Interviewer: The target is a STAS domain-containing protein from Plantactinospora: MVMTAGPLRVDVVERDRPSVTLRLAGDLAFDTSAQLLRAAERLLAEGYCRLRIDLAALRLCDSSGLSALIEVHHAARDAGGWMRPVGPSRPLLGLFARTGLDRVFLLDGTPVGDRATG

The starting minibinder is: SNFKLELVKELIKILRKLAKDDEVVQSLADFYEKIVDEAMEDDDGLEEADLFLIIVILLVLIKFYAKEEEEEEQ

All structures and binding changes discussed here are computed predictions, not measurements.

In the first trial, does binding rise after the binder replacements I57G, L61I and E68Y?

Designer: No, predicted binding falls sharply, and the binder cannot be placed reliably. Its I57, on helix 3, originally rests against target I70, T99 and L101, while L61 only grazes the target and E68 sits near the like-charged target D78. Glycine may empty a hydrophobic contact and weaken the helix, but the replacements are not separated here.

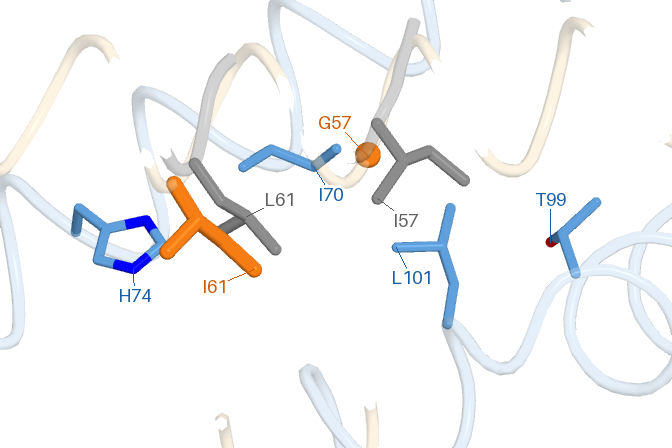
I57G and L61I laid onto the earlier pose near target I70, H74, T99 and L101, with old side chains gray, new ones orange and target residues blue. In every panel, a dashed line is a polar contact in that particular model; the description keeps to bonds found in a majority of the models.

Interviewer: Is the variant with L53I, V60P and E69A predicted to be the better binder?

Designer: No, it is predicted to be far worse, with no dependable binding arrangement. Beforehand, binder L53 lies against target S63, L66, L95 and T99, V60 meets target I70, and E69 has no consistent partner. Proline could distort helix 3, though this trial cannot single it out.

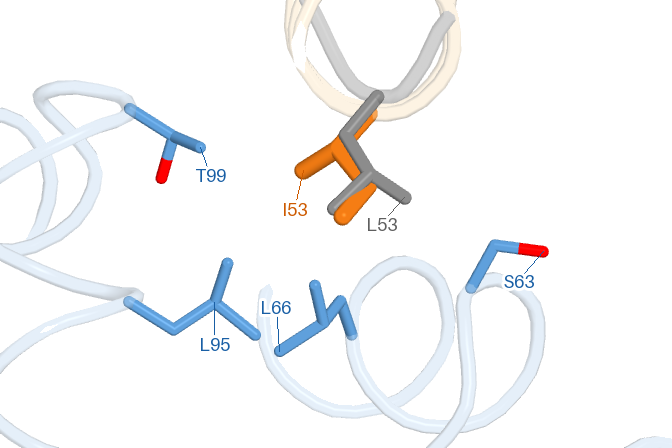
L53I beside target S63, L66, L95 and T99.

Interviewer: What does V24E do to binding?

Designer: It impairs predicted binding. On helix 2, the valine brushes target R103 and V104, whereas glutamate makes a hydrogen bond to target H73 and a salt bridge with R77. Those gains do not explain the decline, although drawing a charge out of water may cost more than they repay.

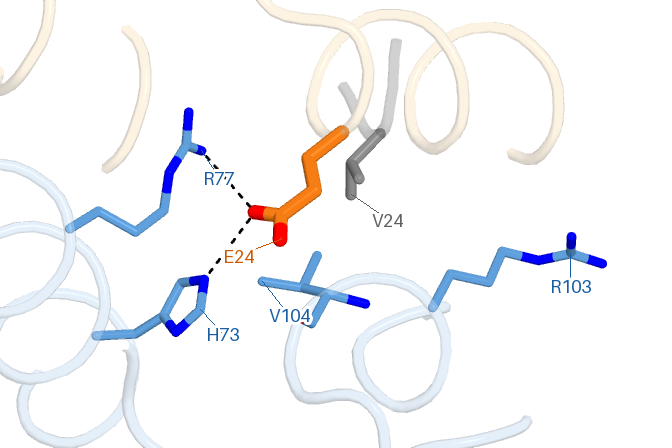
V24E with target H73, R77, R103 and V104.

Interviewer: Would I57L count as an affinity-maturing replacement?

Designer: No, it severely erodes predicted affinity. Leucine still meets target I70, T99 and L101 and adds L66, while binder F64 gains target I70. The contacts alone do not account for the loss. Perhaps the site suits the shape of isoleucine, which branches closer to the backbone.

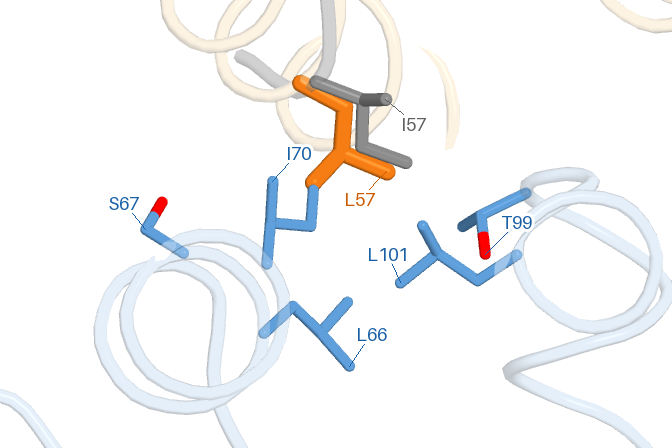
I57L among target L66, S67, I70, T99 and L101.

Interviewer: Say what V56Q does to the interaction with the target.

Designer: Nothing notable; the modelled interaction holds. Valine skims target S63 and S67, and glutamine skims only S63. This lightly engaged position seems to tolerate a polar side chain, but the starting sequence remains the best design so far.

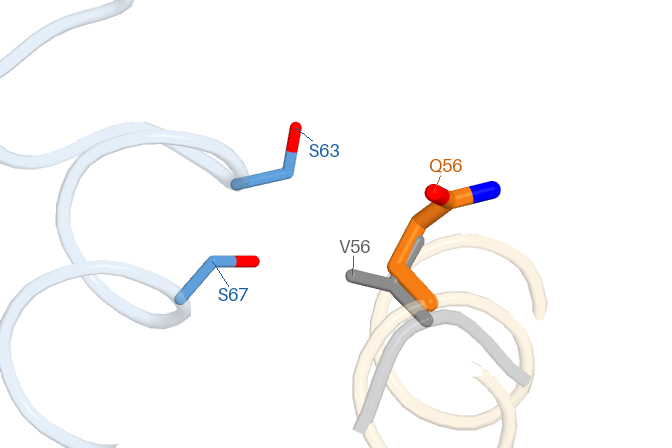
V56Q near target S63 and S67.

Interviewer: Does binding rise after V60Y?

Designer: No, computed binding falls steeply. Tyrosine keeps valine's contact with target I70 and adds packing and a hydrogen bond to H74. Nothing in those contacts explains the drop, though a large ring may be hard to accommodate where a compact valine fits.

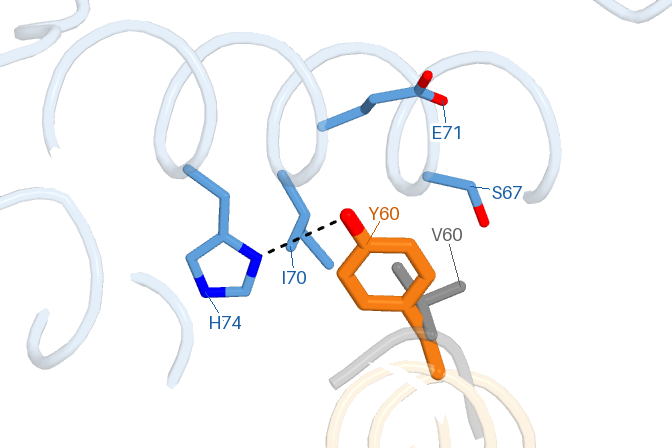
V60Y with target S67, I70, E71 and H74.

Interviewer: Is the F31K variant expected to bind better?

Designer: No, it is expected to bind much worse. The phenylalanine on helix 2 lies across target R98, G100 and R103. Lysine loses target R98 and brings a positive charge close to R103. An aromatic ring can rest against arginines without repulsion, which probably suits this basic patch.

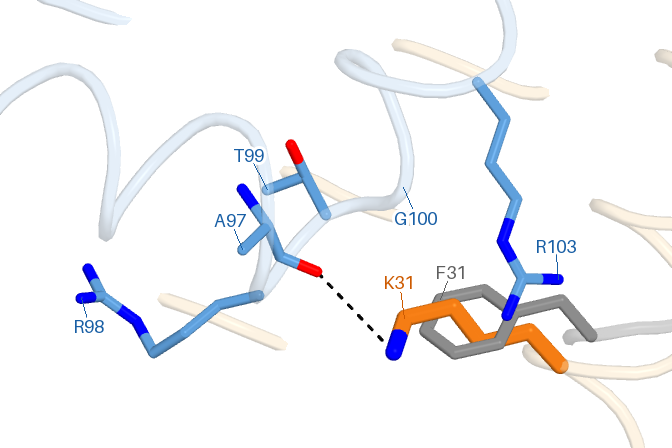
F31K beside target R98, G100 and R103.

Interviewer: Explain what F64Y does to binding.

Designer: It enhances predicted binding and becomes part of the best design so far. The ring on helix 3 stays against target H74 and now also touches D78 and forms a hydrogen bond with it. The added hydroxyl appears to reach a polar partner without sacrificing the existing packing.

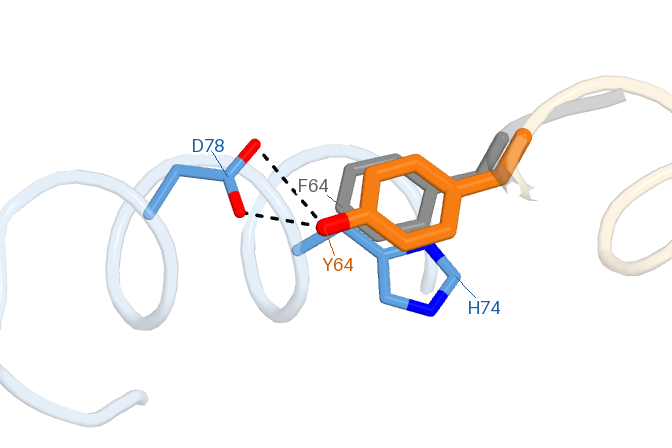
F64Y with target H74 and D78.

Interviewer: On that design, would Y32G mature affinity?

Designer: No, it greatly erodes modelled affinity and leaves the binder's placement uncertain. This helix 2 tyrosine leans on target T99 and forms a hydrogen bond to its backbone. Glycine has no side chain for either role, and its flexibility may also destabilize the helix.

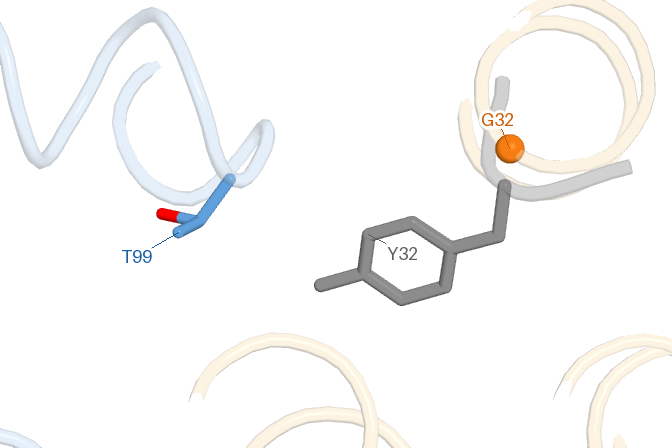
Y32G next to target T99.

Interviewer: What does F52M do to the interaction?

Designer: Very little; the predicted interaction holds. Phenylalanine only grazes target S63, and methionine has no lasting contact, so the ring seems to contribute little there. The replacement is not carried forward.

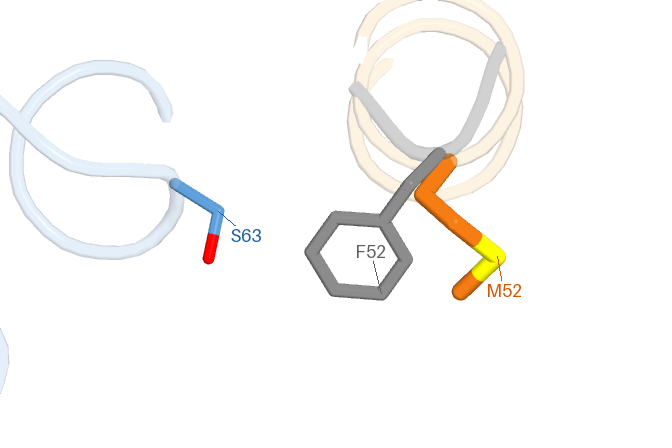
F52M near target S63.

Interviewer: Does binding rise after L28N, F31Q and V56L together?

Designer: No, predicted binding falls a long way, and the binder shifts. Its residue 28 trades packing against target G100 for glancing contact with R103, V104 and L107. Binder residue 31 trades its aromatic packing for a hydrogen bond to target R103, while residue 56 stays against target S63.

Binder Y32, L61 and Y64 gain target G100, V104 and R77 respectively, and binder V60 loses target S67. Making helix 2's hydrophobic face polar is a plausible cause, but no replacement is isolated.

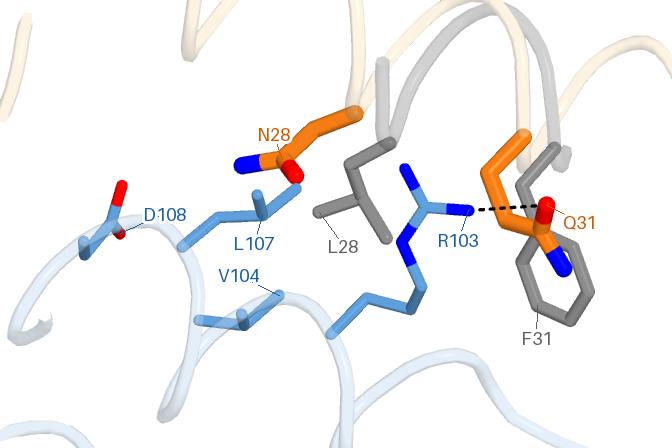
F31Q and L28N near target R103, V104, L107 and D108, with the old binder laid onto the new pose.

Interviewer: Is the variant with L53I alone predicted to be the better binder?

Designer: No, it is predicted to be comparable, and it is not kept. Isoleucine retains target L66, L95 and T99 but gives up S63. Elsewhere, gains such as binder L28 meeting target R103 may offset losses such as binder F31 leaving target R98. This suggests L53I alone does not explain the second trial.

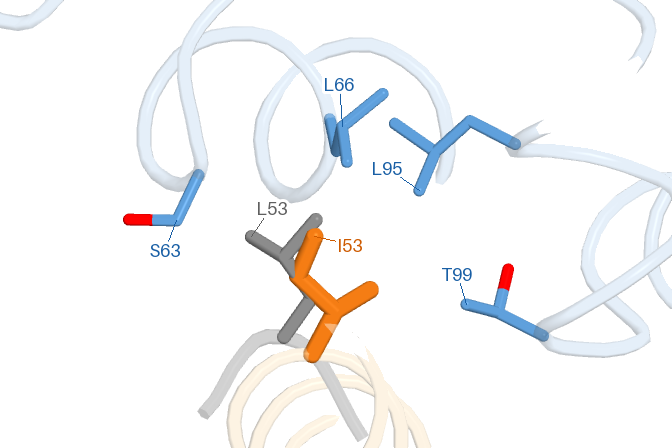
L53I among target S63, L66, L95 and T99.

Interviewer: Explain what I57T does to binding.

Designer: It strongly impairs computed binding. Threonine keeps target I70 but loses T99 and L101. It branches like isoleucine, yet is shorter and polar. Taken with the leucine result, this suggests that the site needs isoleucine's hydrophobic reach as well as its shape.

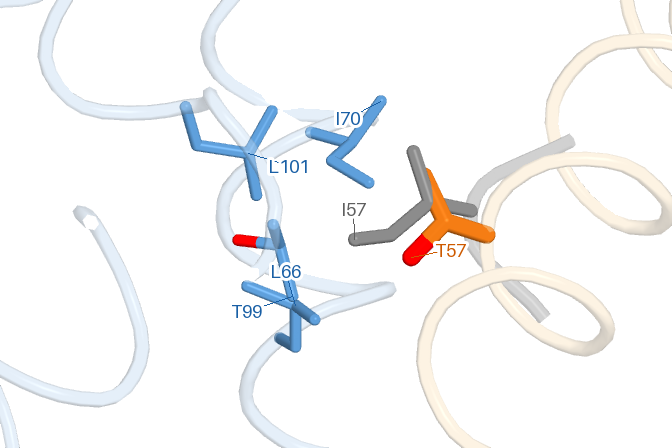
I57T with target L66, I70, T99 and L101.

Interviewer: Would S27D, V60P and E68K together be affinity-maturing?

Designer: No, they erode predicted affinity. Binder D27 turns serine's hydrogen bond to target R103 into a salt bridge, and K68 swaps a like-charge encounter with target D78 for another. Proline still meets target I70, but binder D50 loses packing against target R98, and binder L53 loses target L66 and L95. A proline disturbing helix 3 could outweigh the favorable charges, though that is an inference.

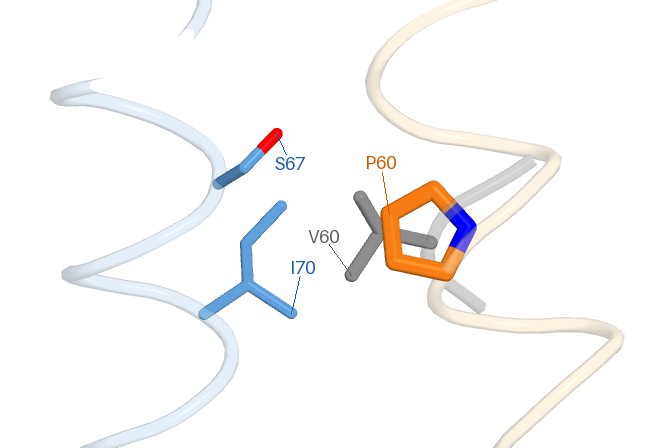
V60P beside target S67 and I70.

Interviewer: Say what L61F does to the interaction.

Designer: It tightens the modelled interaction and joins F64Y in the best design so far. Leucine hardly reaches target I70 and H74, whereas phenylalanine settles against both and against V104. Binder V24 also gains target V104, and binder F31 gains target T99. The larger ring probably fills space that leucine leaves open.

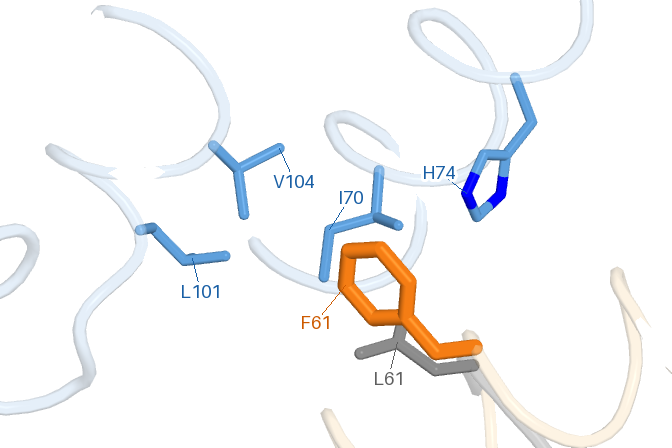
L61F among target I70, H74, L101 and V104.

Interviewer: Does binding rise after F61Y?

Designer: No, predicted binding drops sharply. Tyrosine keeps target I70 and H74 but loses V104, and its hydroxyl finds no hydrogen bond with the target. Unlike position 64, this spot seems to put that polar group in hydrophobic surroundings without compensation. Phenylalanine stays.

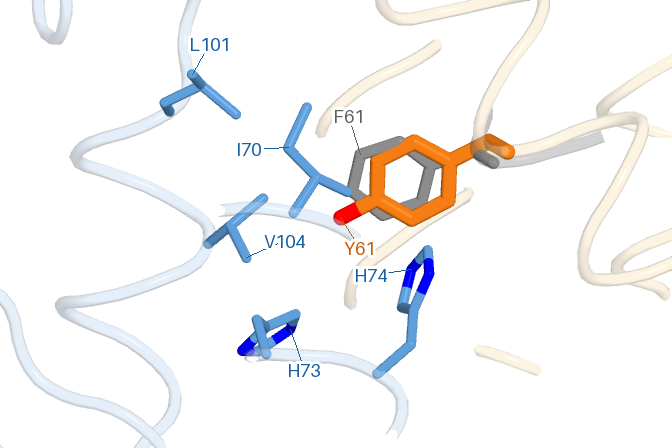
F61Y with target I70, H73, H74, L101 and V104.

Interviewer: Is the Y64F variant expected to be the better binder here?

Designer: No, it is expected to be worse. Reverting to phenylalanine preserves contact with target H74 but removes the packing and hydrogen bond to D78. The hydroxyl therefore seems useful with binder F61 present too, and tyrosine is retained.

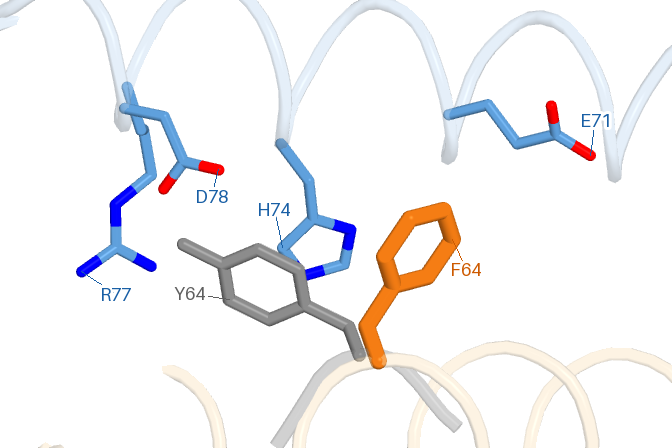
Y64F near target E71, H74, R77 and D78.

Interviewer: What do S27D, Y65H and E68K do to binding?

Designer: They enhance predicted binding, and all are carried forward. Binder D27 replaces a hydrogen bond to target R103 with a salt bridge and also touches L107. Binder K68 pairs with target D78, where E68 has no stable contact in the preceding design. Meanwhile, binder H65 gives up tyrosine's hydrogen bond to target R77, and binder F31 loses target T99.

Complementary charges plausibly outweigh those losses, although no replacement can take the credit alone. The same charge pairs appear in the earlier combination with V60P, which adds to the suspicion about proline.

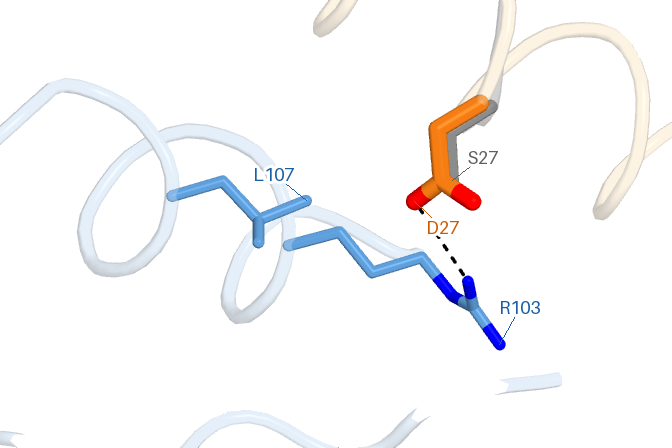
S27D beside target R103 and L107.

Interviewer: Which design is best overall?

Designer: The one carrying S27D, L61F, F64Y, Y65H and E68K, which has a confidently modelled interface and is predicted to bind far better than the start: SNFKLELVKELIKILRKLAKDDEVVQDLADFYEKIVDEAMEDDDGLEEADLFLIIVILLVFIKYHAKKEEEEEQ

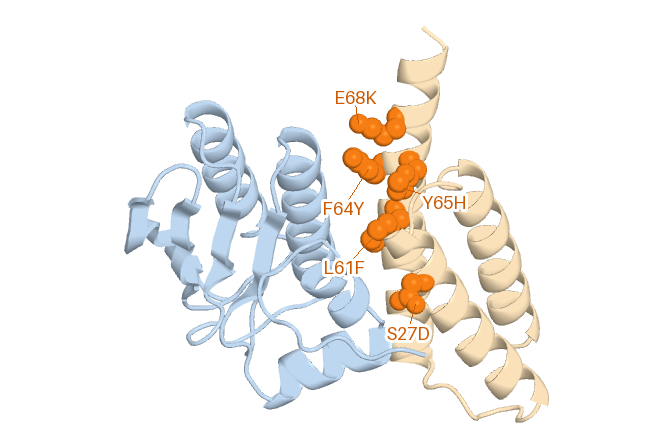
The whole final complex, with the target pale blue, the binder pale orange and side chains that differ from the start as orange spheres.

Interviewer: What does this target want from a binder?

Designer: The predictions favor a closely fitted hydrophobic center on binder helix 3: leucine or isoleucine at 53, isoleucine at 57, compact valine at 60 and phenylalanine at 61. Together these cover target L66, I70, L95, T99, L101 and V104. On helix 2, they favor nonpolar V24 and L28, aromatic F31 against the target's arginines, and Y32 bonded to the backbone of target T99.

Around that center, they favor matched polar partners. Binder D22, D27 and D50 face target R77, R103 and R98 respectively, while binder Y64 and K68 both engage target D78. Binder positions 52 and 56 appear more forgiving.

The predictions argue against glycine or proline at contact positions in the binder's helices, glutamate at 24, lysine at 31, tyrosine at 60 or 61, and even close substitutes for isoleucine at 57. An added hydrogen bond or salt bridge appears to help only when the packing around it still fits.